# A nanobody against an archaeal antibiotic biosynthesis monooxygenase

The starting design is a 126-residue nanobody with no reliably predicted way of sitting on its target, an archaeal antibiotic biosynthesis monooxygenase (possibly just one domain of it). All structures and binding effects described here come from computer prediction, not from laboratory measurement.

Target sequence: MTITLIATMSIREGMMEDAKKALKEGVPKVLANEPGLLEYSPHTVGGKGNENLIIFYEIYKDQEAQKIHGENQRKFDFMHTFGRYVDRNVPVDFKFCSKIL

Starting nanobody: QVQLVESGGGLVQAGGSLRLSCAVSGRDLNPLFMGWFRQAPGKEREFVATIIGYFDLDLYADSVKGRFTISRDTAKNMVFLQMNSLKIEDTALYYCAVALFGGSSISYSASSYSYWGQGTQVTVSS

Structure prediction before any mutation:
Amino acid sequence: MTITLIATMSIREGMMEDAKKALKEGVPKVLANEPGLLEYSPHTVGGKGNENLIIFYEIYKDQEAQKIHGENQRKFDFMHTFGRYVDRNVPVDFKFCSKIL
Amino acid sequence: QVQLVESGGGLVQAGGSLRLSCAVSGRDLNPLFMGWFRQAPGKEREFVATIIGYFDLDLYADSVKGRFTISRDTAKNMVFLQMNSLKIEDTALYYCAVALFGGSSISYSASSYSYWGQGTQVTVSS
Repeated sequence: MTITLIATMSIREGMMEDAKKALKEGVPKVLANEPGLLEYSPHTVGGKGNENLIIFYEIYKDQEAQKIHGENQRKFDFMHTFGRYVDRNVPVDFKFCSKIL
Repeated sequence: QVQLVESGGGLVQAGGSLRLSCAVSGRDLNPLFMGWFRQAPGKEREFVATIIGYFDLDLYADSVKGRFTISRDTAKNMVFLQMNSLKIEDTALYYCAVALFGGSSISYSASSYSYWGQGTQVTVSS
């Protein structure tokens, strides 16, 4: 049974291009090393007032794949680098989803 | 089962420091949030700080920014709260809490945390 996660976070004012660069470099490496991570795609958000938002759309094959991803975060320095760009004054929202179809 | 045990509370003078510890145990732990809340007598439980395990990212309530630091030791399944420049207003029962993967989770919301410790008392005197 797959696990779908939608995570929303805010990027610090002026840091979006640095955040995008970190994601462009790091995300392909995560995907290449985690066959159970079926989807791992950060997105910018359209519309006024959403200029600093990034949404991650993620699908794990199962709970084991999700556990492996969490453990591997320590291996990939880009997550620590990306984390520096996140606005720590804005709460992070995580939604675990189930497909309707 | 997930179990949380806090330690490190006590009596300290204003301006002093304390370090709280929380030992987290249980099978297959991969917490989404590991954090601290506090409750003073007659007040609502309030958010203090959390680590988002997914990103190794720390977040703080405005009232403690610059004075408190949350950290963890993943090998030992421990989370810590270093409290510096303590104020009388920091007097409270401090709870360690964990949110696991699943459901809808908001990092500062107590309702997002499924497992709680019993609390450790911090008392700041003038």

Residues are numbered sequentially along each chain, without an antibody numbering scheme. Substitutions are always in the binder, mostly in its loops CDR1, CDR2 and CDR3, and each design is built on and compared with the best design so far.

## CDR3 and the target's C-terminal strand

Gly103Glu, in CDR3, is predicted to be beneficial and is kept. The nanobody now has a defined pose, although the glutamate only grazes target Phe94 and Phe96. Replacing a flexible glycine may restrict the loop's shape, but these faint contacts do not explain the gain.

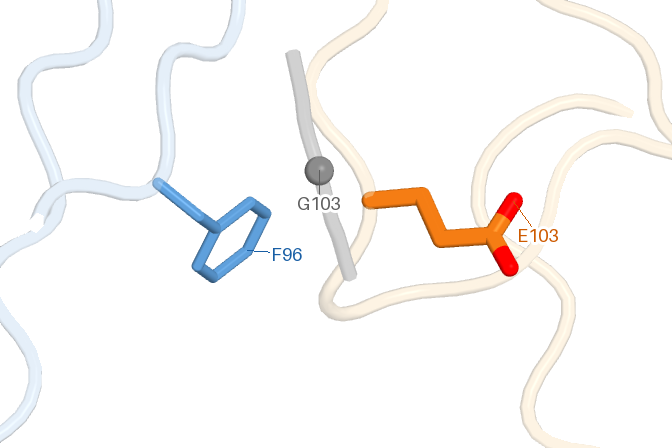
Gly103Glu near target Phe96, with the old binder laid onto the new pose, the old side chain gray, the new one orange and target residues blue. Each close-up shows one of several predicted models, with close polar atoms joined by dashes; the discussion ignores those that don't recur across predictions.

Leu57Phe in CDR2 together with Phe101Glu in CDR3 lowers computed binding, and the pair is dropped. Beforehand, Leu57 rests on target Val86 and Arg88, and Phe101 on target Tyr60, Gln66, Gly70 and Phe96. Afterwards the pose is uncertain again. A charge plausibly suits the ring's partly aromatic surroundings poorly, though either substitution could be responsible.

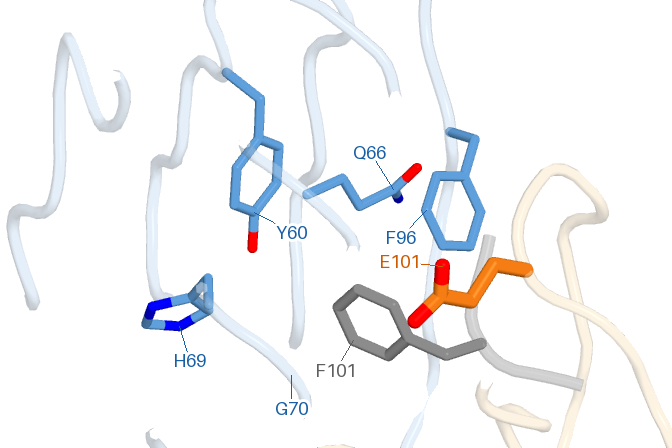
Phe101Glu with target Tyr60, Gln66, His69, Gly70 and Phe96.

With Ser105Ala the predicted effect is positive, and the alanine stays. Both residues make the same backbone-to-backbone hydrogen bond with target Phe94, so the serine hydroxyl appears dispensable. Elsewhere, binder Asp56 gains a hydrogen bond to target His80, though its link to the substitution is unclear.

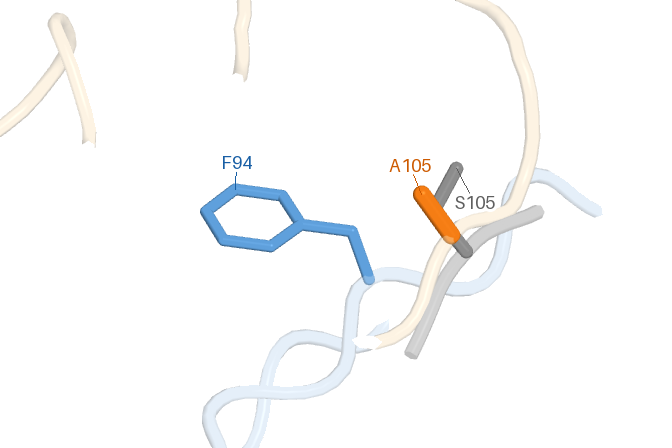
Ser105Ala beside target Phe94.

Combining Phe101Ala and Ser107Glu gives a far poorer predicted binder, which is discarded. Alanine barely reaches target Gln66 and Phe96, where the ring covered these along with Tyr60, His69 and Gly70. Glu107 lies against target Pro91 and Val92 and keeps one hydrogen bond to the Val92 backbone, but loses serine's backbone-to-backbone bond. Both packing and strand pairing suffer, so their shares of the loss cannot be separated.

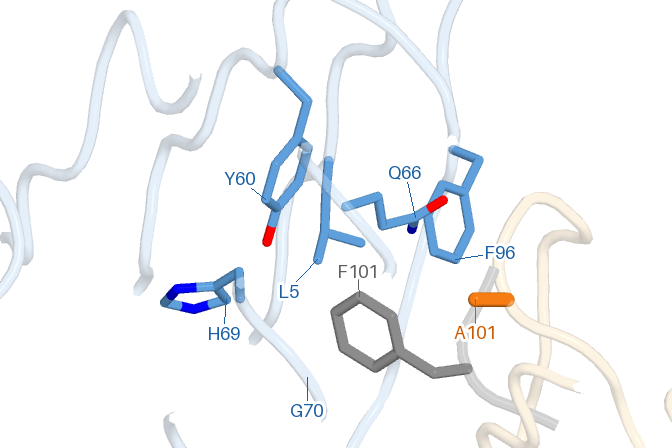
Phe101Ala with target Leu5, Tyr60, Gln66, His69, Gly70 and Phe96.

Ile106Thr with Tyr108Phe raises computed binding, and both are carried forward. Isoleucine lay against target Pro91 and Asp93, whereas threonine hydrogen-bonds to Asp93, a natural partner for a hydroxyl. Phe108 sits on target Pro91 just as tyrosine did. The new bond is a possible explanation, but neither substitution is tested alone.

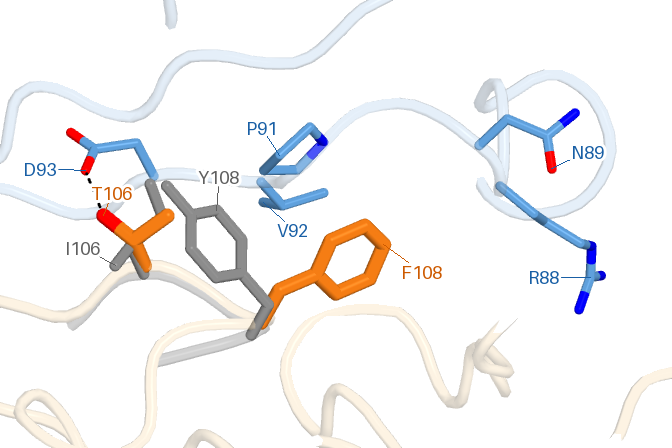
Ile106Thr and Tyr108Phe with target Arg88, Asn89, Pro91, Val92 and Asp93.

Ser104Arg is predicted to be strongly deleterious and is rejected. Serine hydrogen-bonds to the backbone of target Phe96, while arginine merely brushes Phe94 and Phe96. Binder Asn30 and Phe101 also lose contact with target Gly70. The long, charged side chain probably cannot fit where a short polar one reaches the backbone.

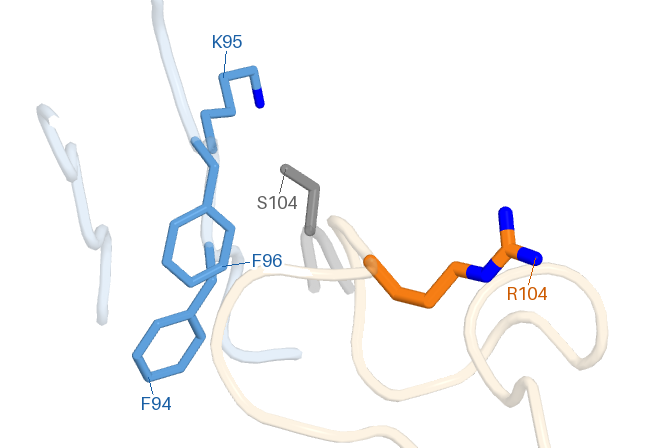
Ser104Arg with target Phe94, Lys95 and Phe96.

## The loops facing the target's helices and sheet

For Asn30Gly in CDR1 plus Tyr54Glu in CDR2, the predicted effect is negative, and the pair is set aside. Asn30 bonded to the backbone of target Lys67 and touched Gly70; glycine makes no lasting contact. Tyr54 hydrogen-bonded to target Glu58 and lay against Gln73, Met79 and Phe94. Glu54 touches target His69 and Phe94 but brings its negative charge close to Glu58. With both positions changed, neither can be singled out.

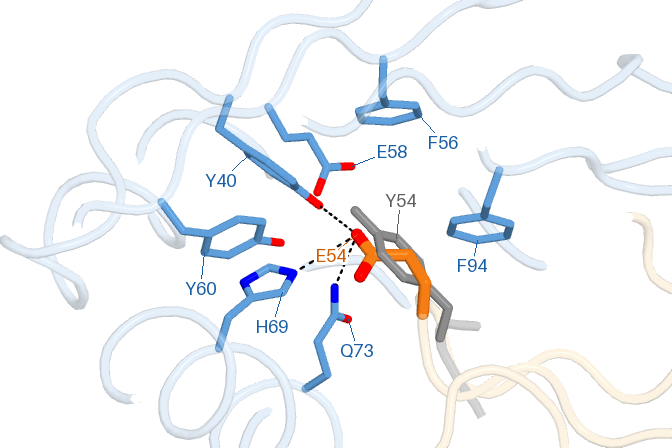
Tyr54Glu with target Tyr40, Phe56, Glu58, Tyr60, His69, Gln73 and Phe94.

Gly102Phe, in CDR3, is predicted to be neutral, so glycine remains. The ring settles on target Ile3, Gln63 and Phe96, where glycine hardly touched Gln66 and Phe96. However, binder Asp28 loses a salt bridge with target Lys67, and binder Asn30 loses its hold on Lys67 and Gly70. The gains and losses may cancel.

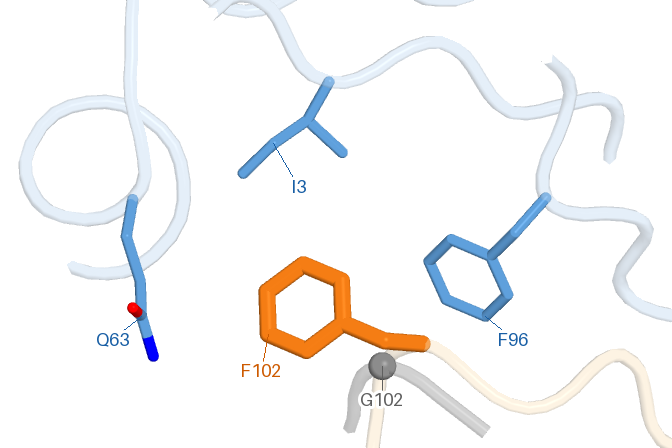
Gly102Phe with target Ile3, Gln63 and Phe96, the old binder laid onto the new pose.

Gly53Trp in CDR2 and Ser104Asn together make a better predicted binder, which becomes the best design so far. Glycine grazed target Gln73 and Arg74, and tryptophan finds no stable contact. Asn104 preserves the bond to the target Phe96 backbone and adds packing on Lys95. Binder Tyr60, in the framework, gains hydrogen bonds through its backbone to target Arg88 and Asn89, and binder Leu59 reaches target Val92, while CDR1 lets go of Lys67 and Gly70. The benefit may come from this shifted seating, to which either substitution could contribute.

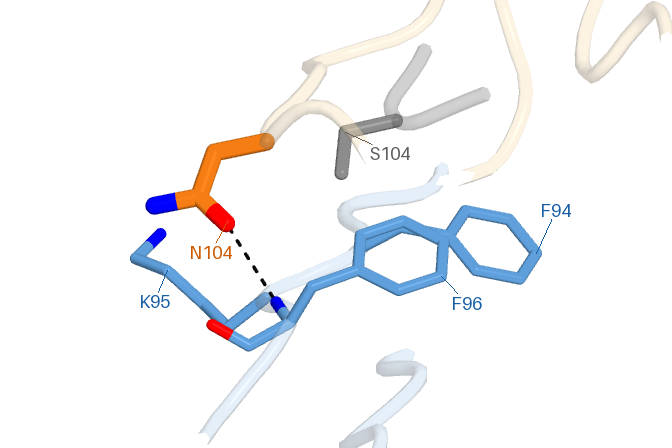
Ser104Asn with target Phe94, Lys95 and Phe96.

Computed binding goes down with Leu32Asp in CDR1 and Tyr54Trp, so neither is kept. Asp32 still touches target Phe94, but a carboxylate is generally a poorer neighbor for an aromatic face than leucine. Trp54 retains the tyrosine's contacts with target Gly70 and Phe94 and loses His69. Either change could account for the decline.

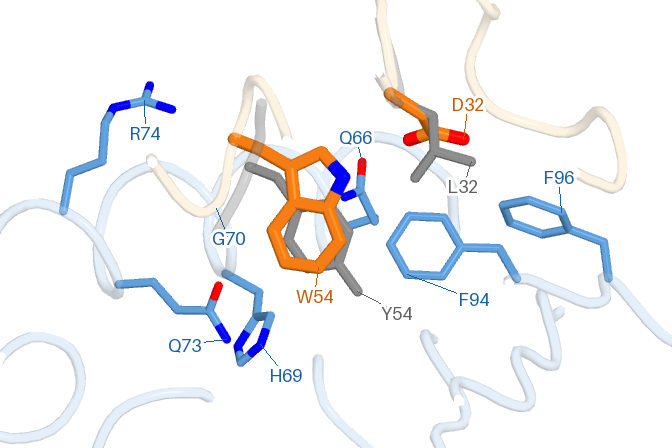
Leu32Asp and Tyr54Trp with target Gln66, His69, Gly70, Gln73, Arg74, Phe94 and Phe96.

## Along the target from Val86 to Asp93

Ser107Leu has a large negative predicted effect and is discarded. Leucine keeps the backbone pairing and packing with target Val92, but lacks serine's additional hydrogen bond to that backbone. Binder Leu59 also loses Val92, and binder Tyr60 its pairing with target Arg88, suggesting that bulk here unsettles the neighboring contacts.

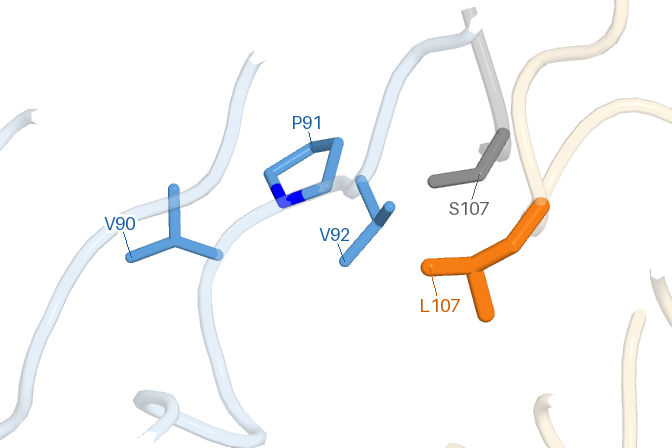
Ser107Leu with target Val90, Pro91 and Val92.

Asp58Tyr in CDR2, paired with Ser107Thr, is predicted to be deleterious, and the design is dropped. Tyrosine keeps the backbone hydrogen bond to target Arg88 but, being uncharged, cannot keep aspartate's salt bridge. Threonine reproduces all of serine's contacts with target Val92. Even so, binder Leu59 loses Val92, and binder Tyr60 its bonds to target Arg88 and Asn89.

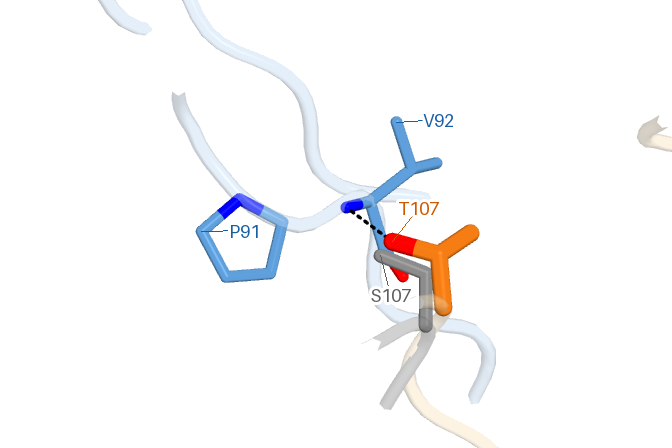
Ser107Thr with target Pro91 and Val92.

Leu32Pro with Leu57Thr sends computed binding sharply down, and both leucines are retained. Proline still meets target Phe94, although binder Ile52 no longer does. The shorter, more polar Thr57 holds target Val86 but loses Arg88. Thinner hydrophobic cover or a proline-constrained CDR1 could each be the cause.

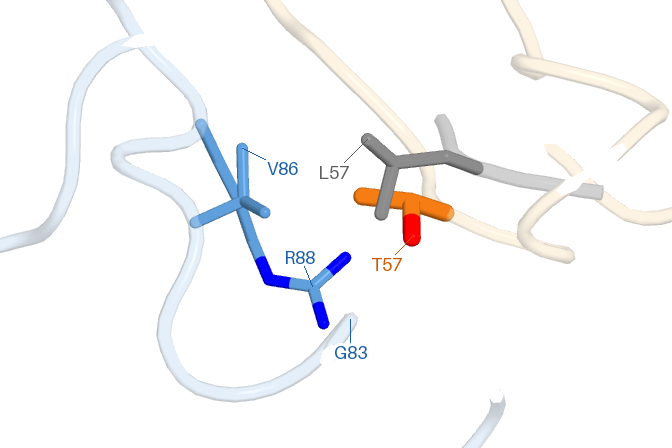
Leu57Thr with target Gly83, Val86 and Arg88.

Ser107Thr on its own yields a poorer predicted binder and is not adopted. The contacts with target Val92 again survive, and those of binder Leu59 with Val92 and binder Tyr60 with target Arg88 and Asn89 again disappear. A hydroxyl is apparently not sufficient, since one extra methyl group seems to disturb the fit. This also means the earlier decline with Asp58Tyr need not be due to the lost salt bridge.

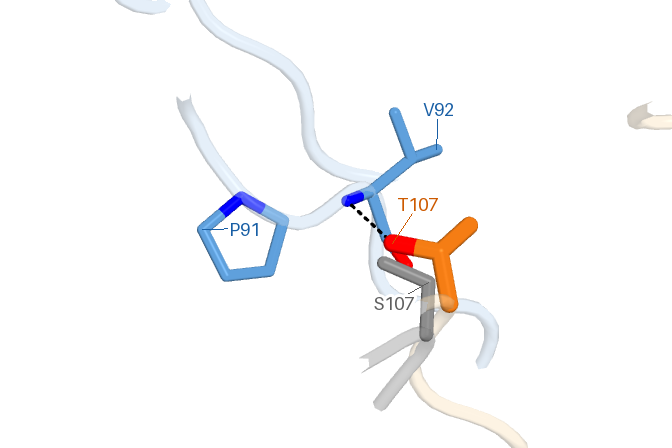
Ser107Thr, made alone, beside target Pro91 and Val92.

Thr106Lys leaves computed binding about level, and threonine stays. The hydrogen bond to target Asp93 gives way to glancing contact with Val92 and Asp93, with no salt bridge despite the opposite charges. The threonine's bond therefore appears not to be essential.

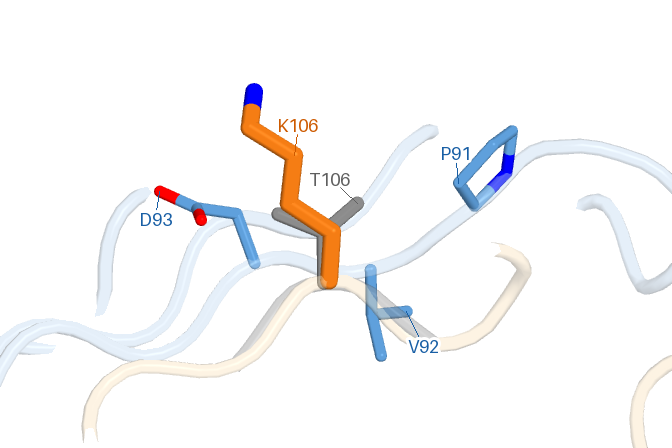
Thr106Lys with target Pro91, Val92 and Asp93.

The predicted effect of Leu59Asn, in CDR2, is strongly negative, so leucine is kept. It fits against target Arg88 and Val92, whereas asparagine offers a hydrogen bond to the Arg88 backbone instead. Binder Asp58 loses its own backbone bond to Arg88. The site seems to need a nonpolar filling that a new polar bond cannot replace.

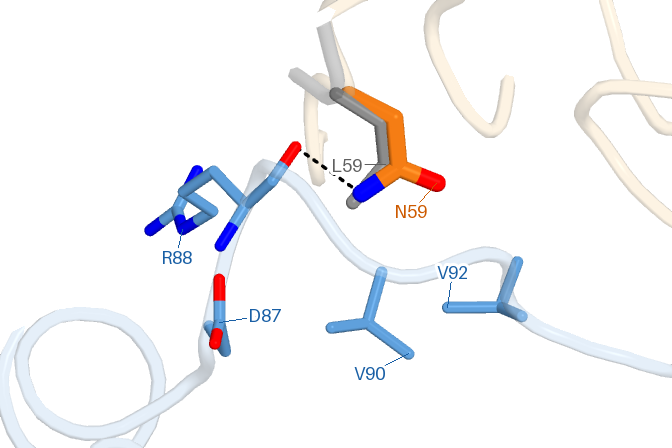
Leu59Asn with target Asp87, Arg88, Val90 and Val92.

Ser107Ile produces a much poorer predicted binder and is rejected. Isoleucine scarcely touches target Val92, and both of serine's hydrogen bonds are gone, as are the binder Leu59 contact with Val92 and the binder Tyr60 pairing with target Arg88. Every replacement tried here is larger than serine, which points to limited room.

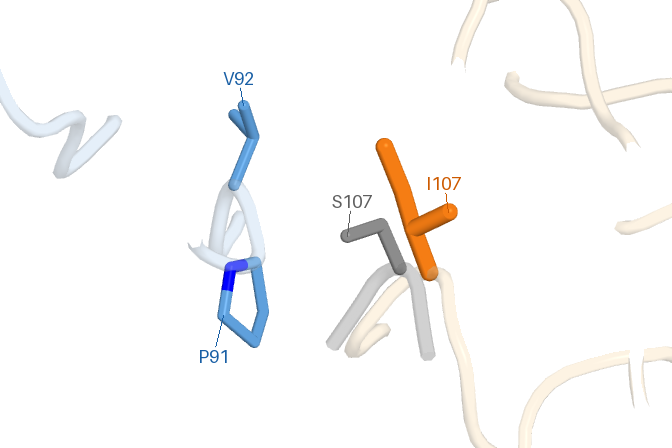
Ser107Ile with target Pro91 and Val92.

## CDR2 beside the target's Tyr60 and His69

Tyr54Glu together with Asn104Ser is predicted to be neutral and is not carried forward. Tyrosine lay on target His69, Gly70 and Phe94. Glutamate still rests on His69 and hydrogen-bonds to it and to target Tyr60, despite the nearby negative charge of Glu58. Ser104 keeps the bond to the target Phe96 backbone but gives up Lys95, and binder Thr106 loses its bond to target Asp93. These changes may offset one another.

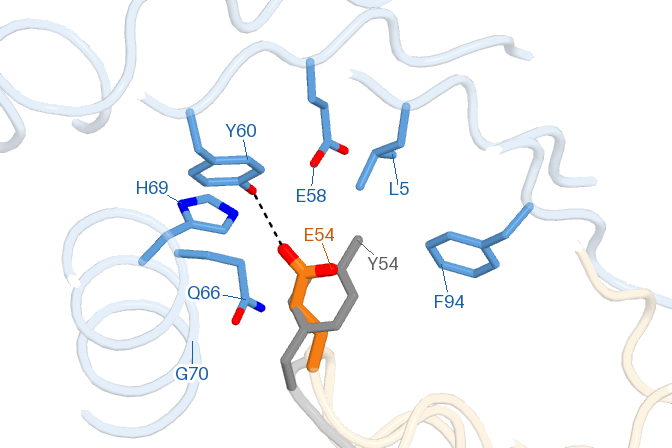
Tyr54Glu with target Leu5, Glu58, Tyr60, Gln66, His69, Gly70 and Phe94.

Trp53Val together with Tyr54Glu is predicted to be beneficial, and both are kept. Neither residue at position 53 holds a steady contact. Glu54 again trades the ring's packing on target Gly70 and Phe94 for hydrogen bonds to target Tyr60 and His69, still close to Glu58. Binder Asn30, Leu32 and Phe55 gain contacts with target Gln66, Phe96 and Ala7, respectively. Glu54 has now appeared in poorer, neutral and better designs, so its value probably depends on the residues around it.

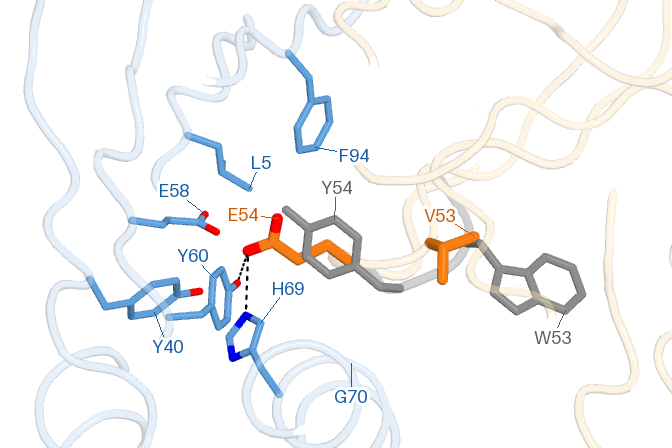
Trp53Val and Tyr54Glu with target Leu5, Tyr40, Glu58, Tyr60, His69, Gly70 and Phe94.

## What the target wants from a binder

This last design is the best overall, a far better predicted binder than the start, with a confidently modelled interface. It carries Gly53Val, Tyr54Glu, Gly103Glu, Ser104Asn, Ser105Ala, Ile106Thr and Tyr108Phe.

Final nanobody: QVQLVESGGGLVQAGGSLRLSCAVSGRDLNPLFMGWFRQAPGKEREFVATIIVEFDLDLYADSVKGRFTISRDTAKNMVFLQMNSLKIEDTALYYCAVALFGENATSFSASSYSYWGQGTQVTVSS

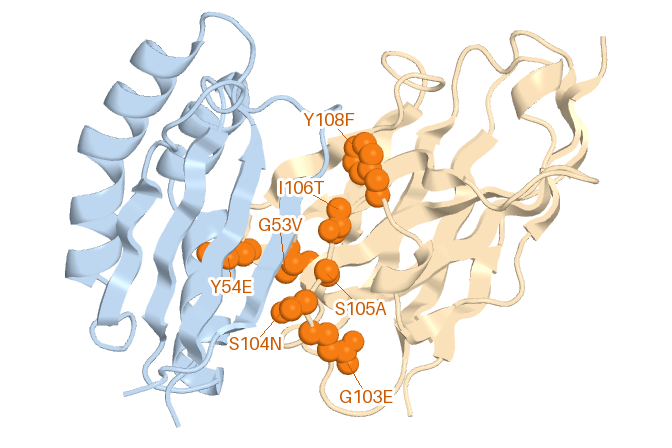
The final complex, with the target pale blue, the binder pale orange and side chains that differ from the start as orange spheres.

The predictions favor a CDR3 that runs along the target's C-terminal strand, with binder residues 104, 105 and 107 hydrogen-bonding to the backbone of target Phe96, Phe94 and Val92. Short side chains suit this stretch: asparagine or serine at 104, alanine at 105 and serine at 107. Position 106 is more tolerant.

Hydrophobic side chains surround these bonds. Binder Phe101 covers target Ile3, Leu5 and Phe96, binder Phe108 sits on target Pro91, and binder Leu32, Phe33, Ile52 and Phe55 gather around target Phe94. Binder Leu57 reaches target Met9 and Val86, and binder Leu59 lies against target Arg88, Pro91 and Val92.

Polar contacts complete the modelled interface. Binder Asp56 and Asp58 form salt bridges with target Arg74 and Arg88, binder Glu54 bonds to target Tyr60 and His69, and the backbone of binder Tyr60 pairs with target Arg88.

The clearest things to avoid, by these predictions, are anything larger than serine at 107, arginine at 104 and a polar residue such as asparagine at 59. Replacing Leu32, Leu57 or Phe101 also looks unfavorable, although that evidence comes only from paired substitutions.